Engineer: The target is a SUKH-4 immunity protein from Actinomycetes: MSSHDQLLARLRTTPATADALAGFFEFDVTRDEPIEDVGVASGAALVPIAGDSTGGCYFLCGDGPCPPVVFMTSEGQGGLIADSLPEVLALIVGLPYWQDCLKFSAGGDLDQMRTAAARLEHDLLQDDSQVRQPRRQVYRELGLSATSPQELVARLHEAVVRTEPDFVLLDPDGNAYASLFNTFRVSDNPDWR

The starting binder is a nanobody, numbered sequentially along its chain: QVQLQESGGGLVQAGGSLRLSCKASGITLSSLRTTWYRQAPGKERELVALITRSGATFTVDSVKGRFTISRDNVQNTVYLEMNNLKPEDTAVYYCNARPSIISEGYWGQGTQVTVSS

The predicted pose of the binder on its target:
Amino acid sequence: MSSHDQLLARLRTTPATADALAGFFEFDVTRDEPIEDVGVASGAALVPIAGDSTGGCYFLCGDGPCPPVVFMTSEGQGGLIADSLPEVLALIVGLPYWQDCLKFSAGGDLDQMRTAAARLEHDLLQDDSQVRQPRRQVYRELGLSATSPQELVARLHEAVVRTEPDFVLLDPDGNAYASLFNTFRVSDNPDWR
Amino acid sequence: QVQLQESGGGLVQAGGSLRLSCKASGITLSSLRTTWYRQAPGKERELVALITRSGATFTVDSVKGRFTISRDNVQNTVYLEMNNLKPEDTAVYYCNARPSIISEGYWGQGTQVTVSS
């Protein structure tokens, strides 16, 4: 069950799972229209598959049996986040704050990302009804392997590092989107002092 | 020197309308992504609407159908048309323009919107 087509079909036939992904994990298969037409620098086809409430969009990249996943933010960042649909689903369910890990990455520093993840996971576990139950439910229903937040952070970092050159997103005029690694440090967040 | 100046805020009754302006000097907004954010007291700053370099627009669900972002390239100004205003829209509204995504970009000083019931 590693085919992306089988997973997407399962989401379409299990509305409770699709609703949990949209409501708790910002992966909404009904938001499959990016805010603008984009391509990747390699010229591979992009197929939008889901979006989030801030205008972000997930794409399958290329025609292979296991296409990697590219993400676009509405704020002009984009790149590679996972090597397959099962991997991106494991990422977003296991690390729901994954975008904040990239925000506080100091331009791609894995130790900054790990520190941010530890703070965010601690905050997340304070409210079991927010994510812990839905996380377990979605992992079970999709048959995903449980993976620690720290392992998921490392996978995310390795994927985003591989964005250049082939997975750089291009706007309709051919201008590059910026890296998914933002420049904030953990120390820049006043809530973590 | 780059400056962004927000204007058009004020006090309005629920159901009313306002038009916010973000006028730029020292940069050309048609070459940038321009975003409206808002911040209510004691809350984090949140995305409201944006317009891309190519002119594509996005608005968040809480304001979809009520708020419209647009850009006037001659006036070098981005607008936020706000209709059917609600008390929960009360906030300071900030304009942000990003030539690069590395950091903060440029921010205006903000304009207060207060919606009374």

Where does it sit?

Analyst: Mostly on target loops, including Ile35 and Glu36, Ser74 and Glu75, and the stretch from Asp171 to Phe184. The binder meets them with all three CDR loops and some framework. Every structure and outcome here is a model's prediction, not a measurement.

Engineer: Is I101S, in CDR3, a favourable change?

Analyst: Yes, it is predicted to be, and this mutant becomes the incumbent, our best design so far. The binder's Ile101 lies against target Gln77 and Ala178, whereas serine finds no lasting partner. Binder Glu104 also leaves target Phe184. These lost contacts don't explain the gain.

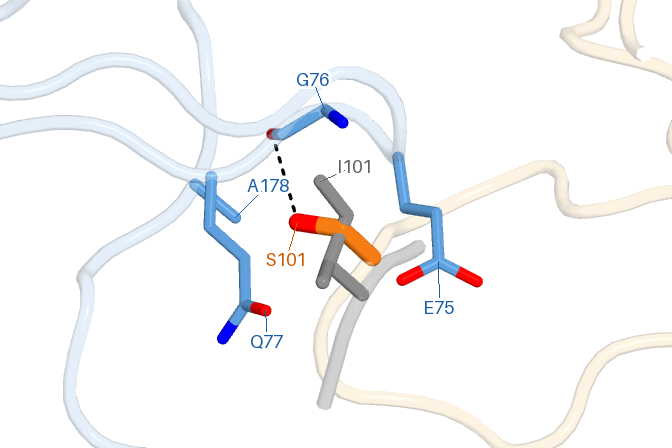
I101S near target Glu75, Gly76, Gln77 and Ala178, with the old side chain gray, the new one orange and target residues blue. Dashes in these pictures mark polar contacts in a single prediction; the text goes by what most predictions agree on, which may be fewer bonds.

Engineer: Is the mutant with L50M and F58Y, both in CDR2, a weaker or stronger partner?

Analyst: Far weaker, the model suggests, with no reliable placement on the target. In the incumbent, Leu50 rests on target Ser74, and Phe58 covers target Ile35, Thr54 and Gly55. A longer chain or an added hydroxyl may crowd this patch, but either change could be responsible.

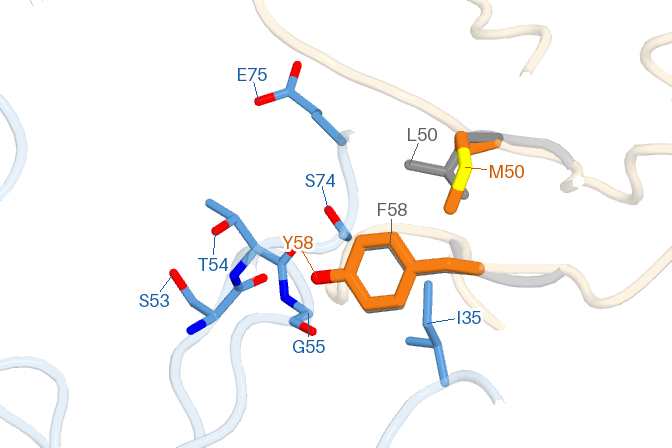
L50M and F58Y, overlaid on the incumbent's pose, near target Ile35, Thr54, Gly55 and Ser74.

Engineer: How would R33A in CDR1, with S101G, alter engagement?

Analyst: They sharply weaken predicted engagement, leaving the pose uncertain. Binder Arg33 forms a salt bridge with target Glu36, hydrogen-bonds to the Ser74 backbone and lies over Glu75 and Gly76. Alanine is too short for that, which makes it the likelier culprit. Ser101 has no steady contact to lose, though glycine could loosen CDR3.

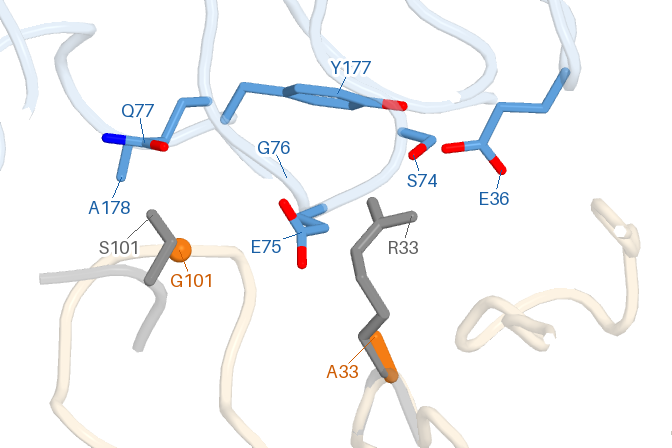
R33A and S101G, overlaid on the incumbent's pose, near target Glu36, Ser74, Glu75 and Gln77.

Engineer: Would R98K, in CDR3, make binding worse or better?

Analyst: Neither, by the prediction, so the incumbent stays. Arginine and lysine both only graze target Glu75. The change keeps the positive charge and disturbs little.

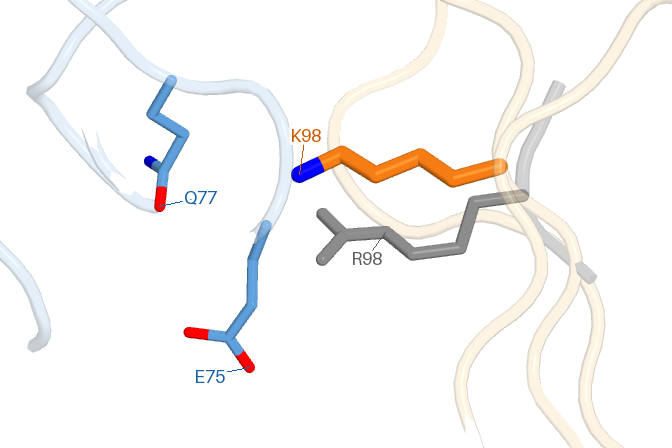
R98K near target Glu75 and Gln77.

Engineer: What happens to binding with R33Y and L50S?

Analyst: It is expected to go up, and both changes are carried forward. Tyr33 trades arginine's salt bridge for a hydrogen bond to target Glu36, still covers Glu75 and Gly76, and reaches Tyr177. It gives up the bond to the Ser74 backbone, but binder Ser50 now supplies one, as leucine's side chain cannot. Nearby, binder Leu47 meets target Glu75, Thr52 meets Ile35 and Arg53 bonds to the Ala176 backbone, while Ser54 leaves Pro172. The two changes may complement each other, with a ring providing surface and a small hydroxyl taking over the bond.

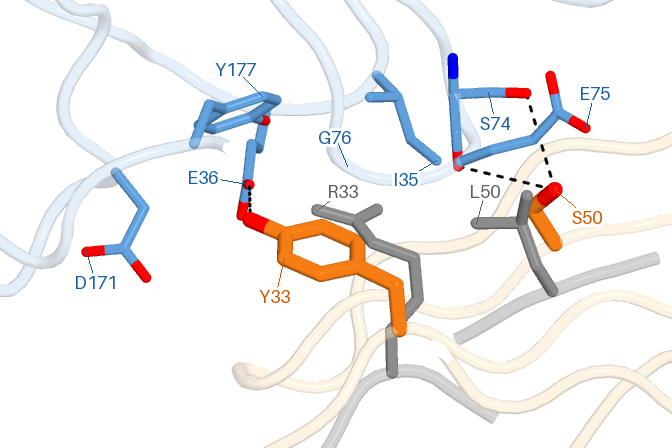
R33Y and L50S near target Glu36, Ser74, Glu75, Gly76 and Tyr177.

Engineer: Does the mutant with T52S and S54A, in CDR2, retain, exceed or fall short of the incumbent's binding?

Analyst: It falls far short in the model, with no dependable pose. Binder Thr52 and Ser54 both hydrogen-bond to target Glu36, and Thr52 also nestles against Ile35. The changes remove a methyl from one and a hydroxyl from the other, plausibly loosening the hold on that loop.

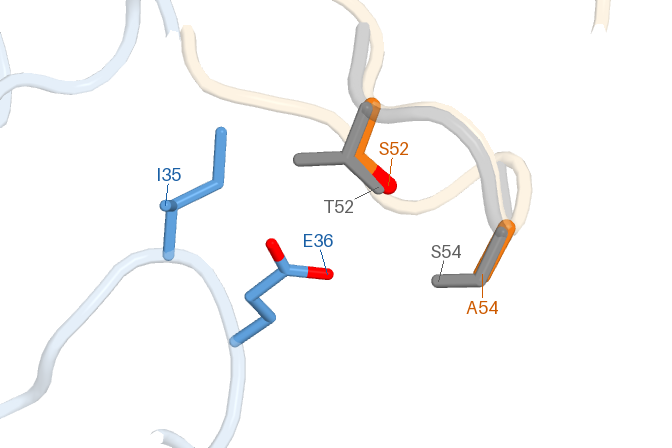
T52S and S54A, overlaid on the incumbent's pose, near target Ile35 and Glu36.

Engineer: Are R98L and E104D, in CDR3, favourable together?

Analyst: Yes, the prediction favours them, making this the incumbent. Arg98, which by now bonds to the target's Glu75 backbone and touches Gln77, gives way to a leucine lying on Gly76 and Gln77. Asp104 keeps glutamate's hydrogen bond to target Thr183 and adds contact with Phe184, so the shorter acid may fit more closely. Binder Thr35 also meets target Glu75, and Arg53 bonds to the Asn175 backbone. The credit can't be divided between the changes.

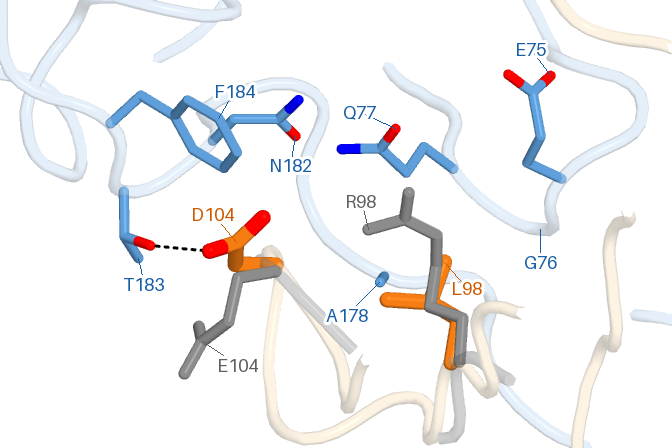
R98L and E104D near target Gly76, Gln77, Thr183 and Phe184.

Engineer: Is the D104Y mutant a weaker or stronger partner?

Analyst: Much weaker, as modelled. Aspartate's bond to target Thr183 and its contact with Phe184 vanish, and tyrosine merely brushes Asn182 and Thr183. Binder Arg53 also loses its bond to the target's Asn175 backbone. Since this is a lone change, it suggests the position suits a compact hydrogen-bond acceptor better than a bulky ring.

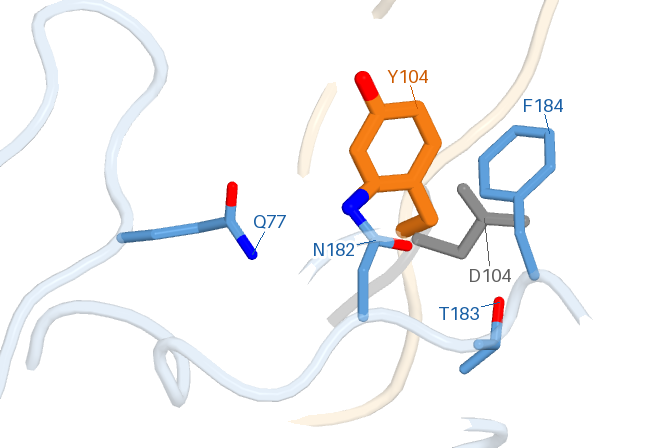
D104Y near target Asn182, Thr183 and Phe184.

Engineer: How would Y33Q and T52V affect engagement?

Analyst: They are predicted to weaken it greatly, and no convincing pose emerges. Tyr33 currently hydrogen-bonds to target Glu36 and Tyr177, and its ring offers a broad face that glutamine lacks. Valine has threonine's shape but no hydroxyl for Glu36. Both changes touch partners of that acid, which may be why the pair costs so much.

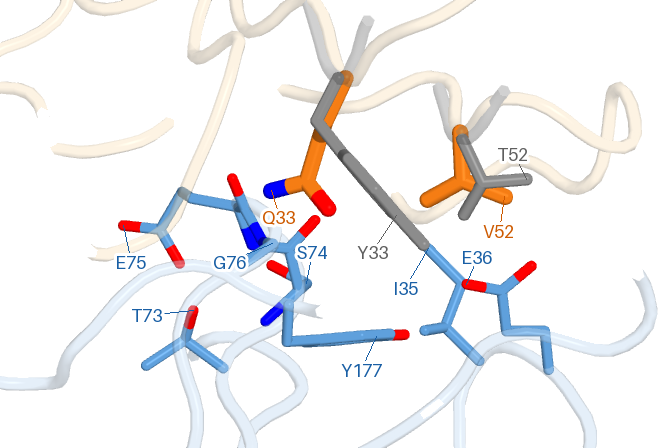
Y33Q and T52V, overlaid on the incumbent's pose, near target Ile35, Glu36 and Tyr177.

Engineer: Would S54K and T57N in CDR2, plus S103G in CDR3, make binding worse or better?

Analyst: Better, according to the model, and all three enter the incumbent. Position 54 gives up its bond to target Glu36, and the long, positive lysine forms a salt bridge with Asp173. Ser54's bond is therefore dispensable, at least here. Asn57, like threonine, only skims target Ile35. Ser103 hardly reaches target Asn182 and Thr183, whereas Gly103 bonds through its backbone to Gln77. Binder Asp104 adds a bond to the target's Thr183 backbone. The salt bridge is an appealing explanation, but it isn't tested alone.

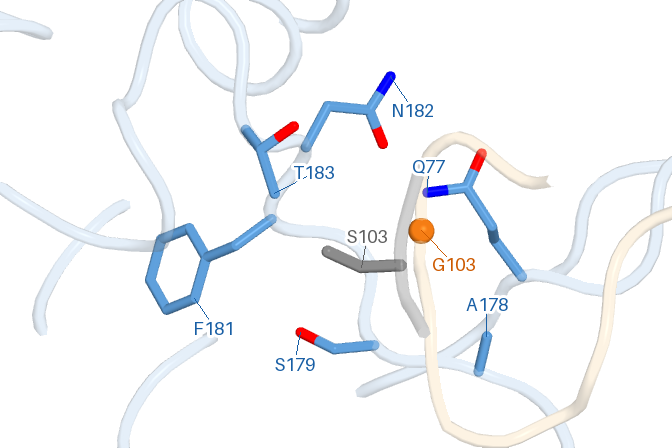
S103G near target Gln77, Asn182 and Thr183.

Engineer: What happens to binding with T52S, plus P99M and S100T in CDR3?

Analyst: Predicted binding drops steeply. Ser52 keeps the hydrogen bond to target Glu36 but loses threonine's snug fit against Ile35 and Glu36. Positions 99 and 100 stay at the fringe, near target Ala178, and binder Arg53 loses its bond to the Asn175 backbone. Both mutants carrying T52S fare badly, hinting that the methyl matters, though replacing proline could also reshape CDR3.

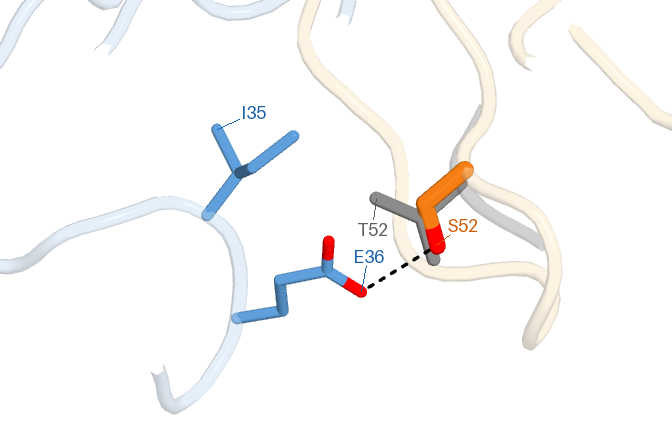
T52S near target Ile35 and Glu36.

Engineer: Does G103S retain, exceed or fall short of the incumbent's binding?

Analyst: It roughly retains the computed binding, and the incumbent keeps glycine. Glycine's backbone bond to target Gln77 is replaced by a bond from serine to the Phe181 backbone, apparently an even trade.

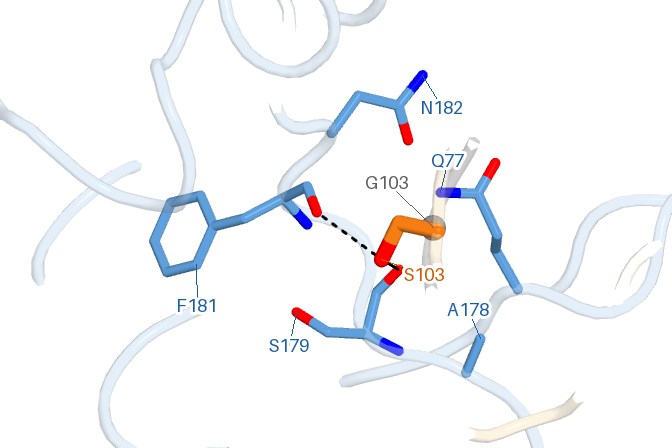
G103S near target Gln77 and Phe181.

Engineer: Is the combination of Y33L, R53E and S100Y favourable?

Analyst: No, it is predicted to be strongly unfavourable, with no trustworthy placement. Leucine cannot make Tyr33's hydrogen bonds to target Glu36 and Tyr177. Binder Arg53 pairs with target Asp171 and bonds to the Asn175 and Ala176 backbones, so glutamate would set acid against acid. Tyr100 adds bulk where serine only skirts target Ala176 through Ser179. Any of these could contribute.

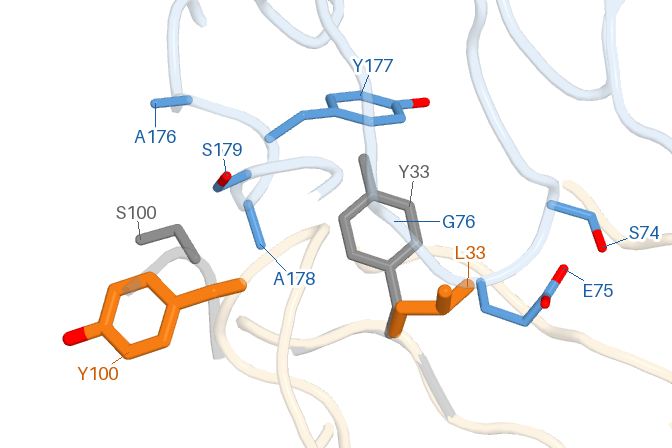
Y33L and S100Y, overlaid on the incumbent's pose, near target Glu75, Ala176, Tyr177 and Ser179.

Engineer: Is the mutant with S50L, F58W and D104R a weaker or stronger partner?

Analyst: Far weaker in the prediction, and its pose is unresolved. Leucine forfeits Ser50's hydrogen bonds to target Ser74. Tryptophan may be too large for Phe58's place against target Ile35, Thr54, Gly55 and Ser74. Arginine replaces the short acceptor at target Thr183 with a long donor. Their separate costs are unknown.

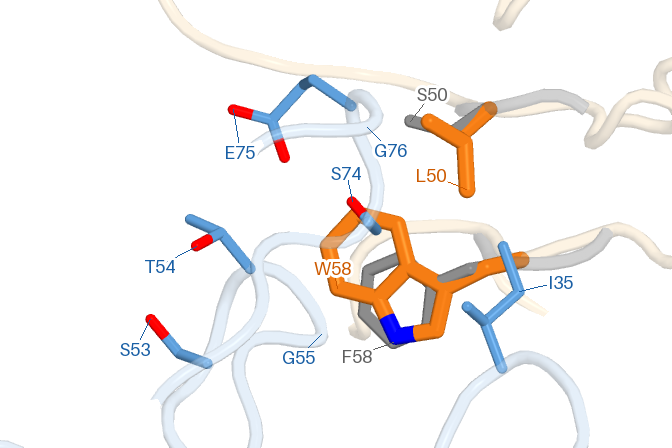
S50L and F58W, overlaid on the incumbent's pose, near target Ile35, Thr54, Gly55 and Ser74.

Engineer: How would N57T and L98R alter engagement?

Analyst: They weaken modelled engagement, so the incumbent stands. Either residue at 57 only grazes target Ile35. Arg98 keeps leucine's contact with target Gly76 and adds Gln77 and a bond to the Glu75 backbone. However, binder Tyr33 no longer presses on target Glu36, and Arg53 loses its bond to the Asn175 backbone. Those distant losses may outweigh the local gain.

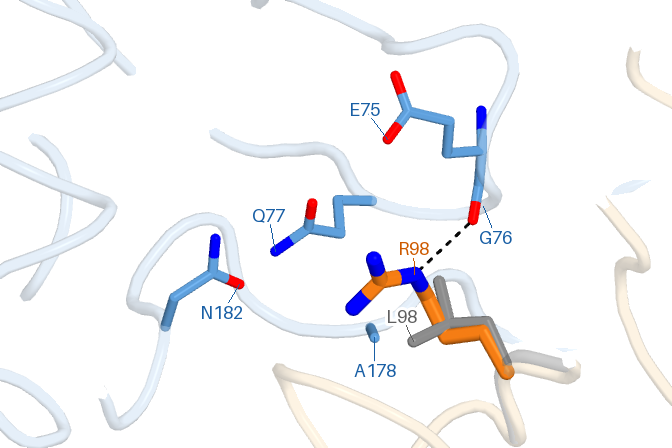
L98R near target Glu75, Gly76 and Gln77.

Engineer: Would L98R with G103S make binding worse or better?

Analyst: Better, the model predicts, and this becomes the incumbent. Where leucine touches target Gly76, Arg98 bonds to the Glu75 backbone and lies along Glu75, Gln77 and Ala178. Ser103 exchanges glycine's bond to target Gln77 for bonds to the Phe181 backbone and Asn182, and binder Ser100 settles against target Ala176. G103S alone is neutral and L98R loses ground alongside N57T, so these two changes may cooperate, or N57T may cause that earlier loss.

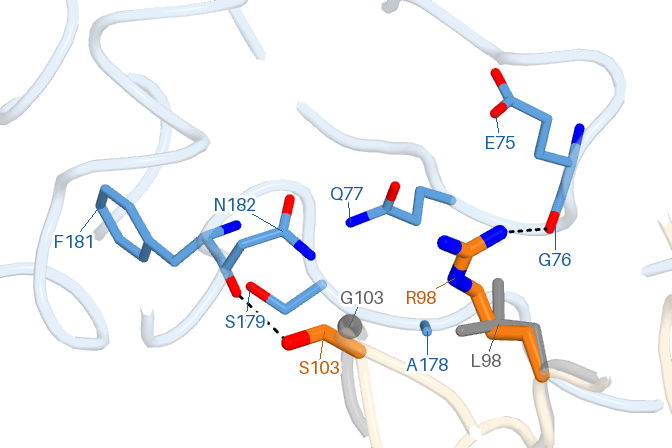
L98R and G103S near target Glu75, Gln77, Ala178, Phe181 and Asn182.

Engineer: Which design is best overall?

Analyst: That last mutant: QVQLQESGGGLVQAGGSLRLSCKASGITLSSLYTTWYRQAPGKERELVASITRKGANFTVDSVKGRFTISRDNVQNTVYLEMNNLKPEDTAVYYCNARPSSISDGYWGQGTQVTVSS

It is predicted to bind far better than the start, with a confidently modelled interface. It carries R33Y, L50S, S54K, T57N, I101S and E104D, while positions 98 and 103 are back to their original residues.

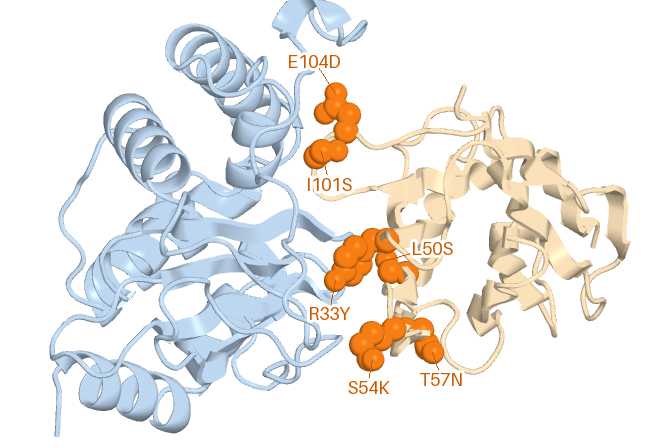
The whole final complex, with the target pale blue, the binder pale orange and side chains that differ from the start as orange spheres.

Engineer: What does this target want from a binder?

Analyst: The predictions favour hydroxyl groups around target Glu36 and Ser74: binder Tyr33 with its broad ring, Thr52 with its methyl against Ile35, and a small Ser50. Binder Phe58 covers the neighbouring patch. Positive side chains at 53 and 54 suit target Asp171 and Asp173. In the framework, binder Tyr37 and Leu47 meet target Glu75, and Asp61 pairs with Arg31.

In CDR3, they favour a short acid at 104 for target Thr183, serine over isoleucine at 101, and Arg98 together with Ser103, though the best choice at 98 seems to depend on its surroundings.

The clearest thing to avoid is tyrosine at 104. Losing the ring at 33 once it is in place, trimming or dehydroxylating Thr52, enlarging Phe58 and putting an acid at 53 also look risky, but each appears only alongside other changes.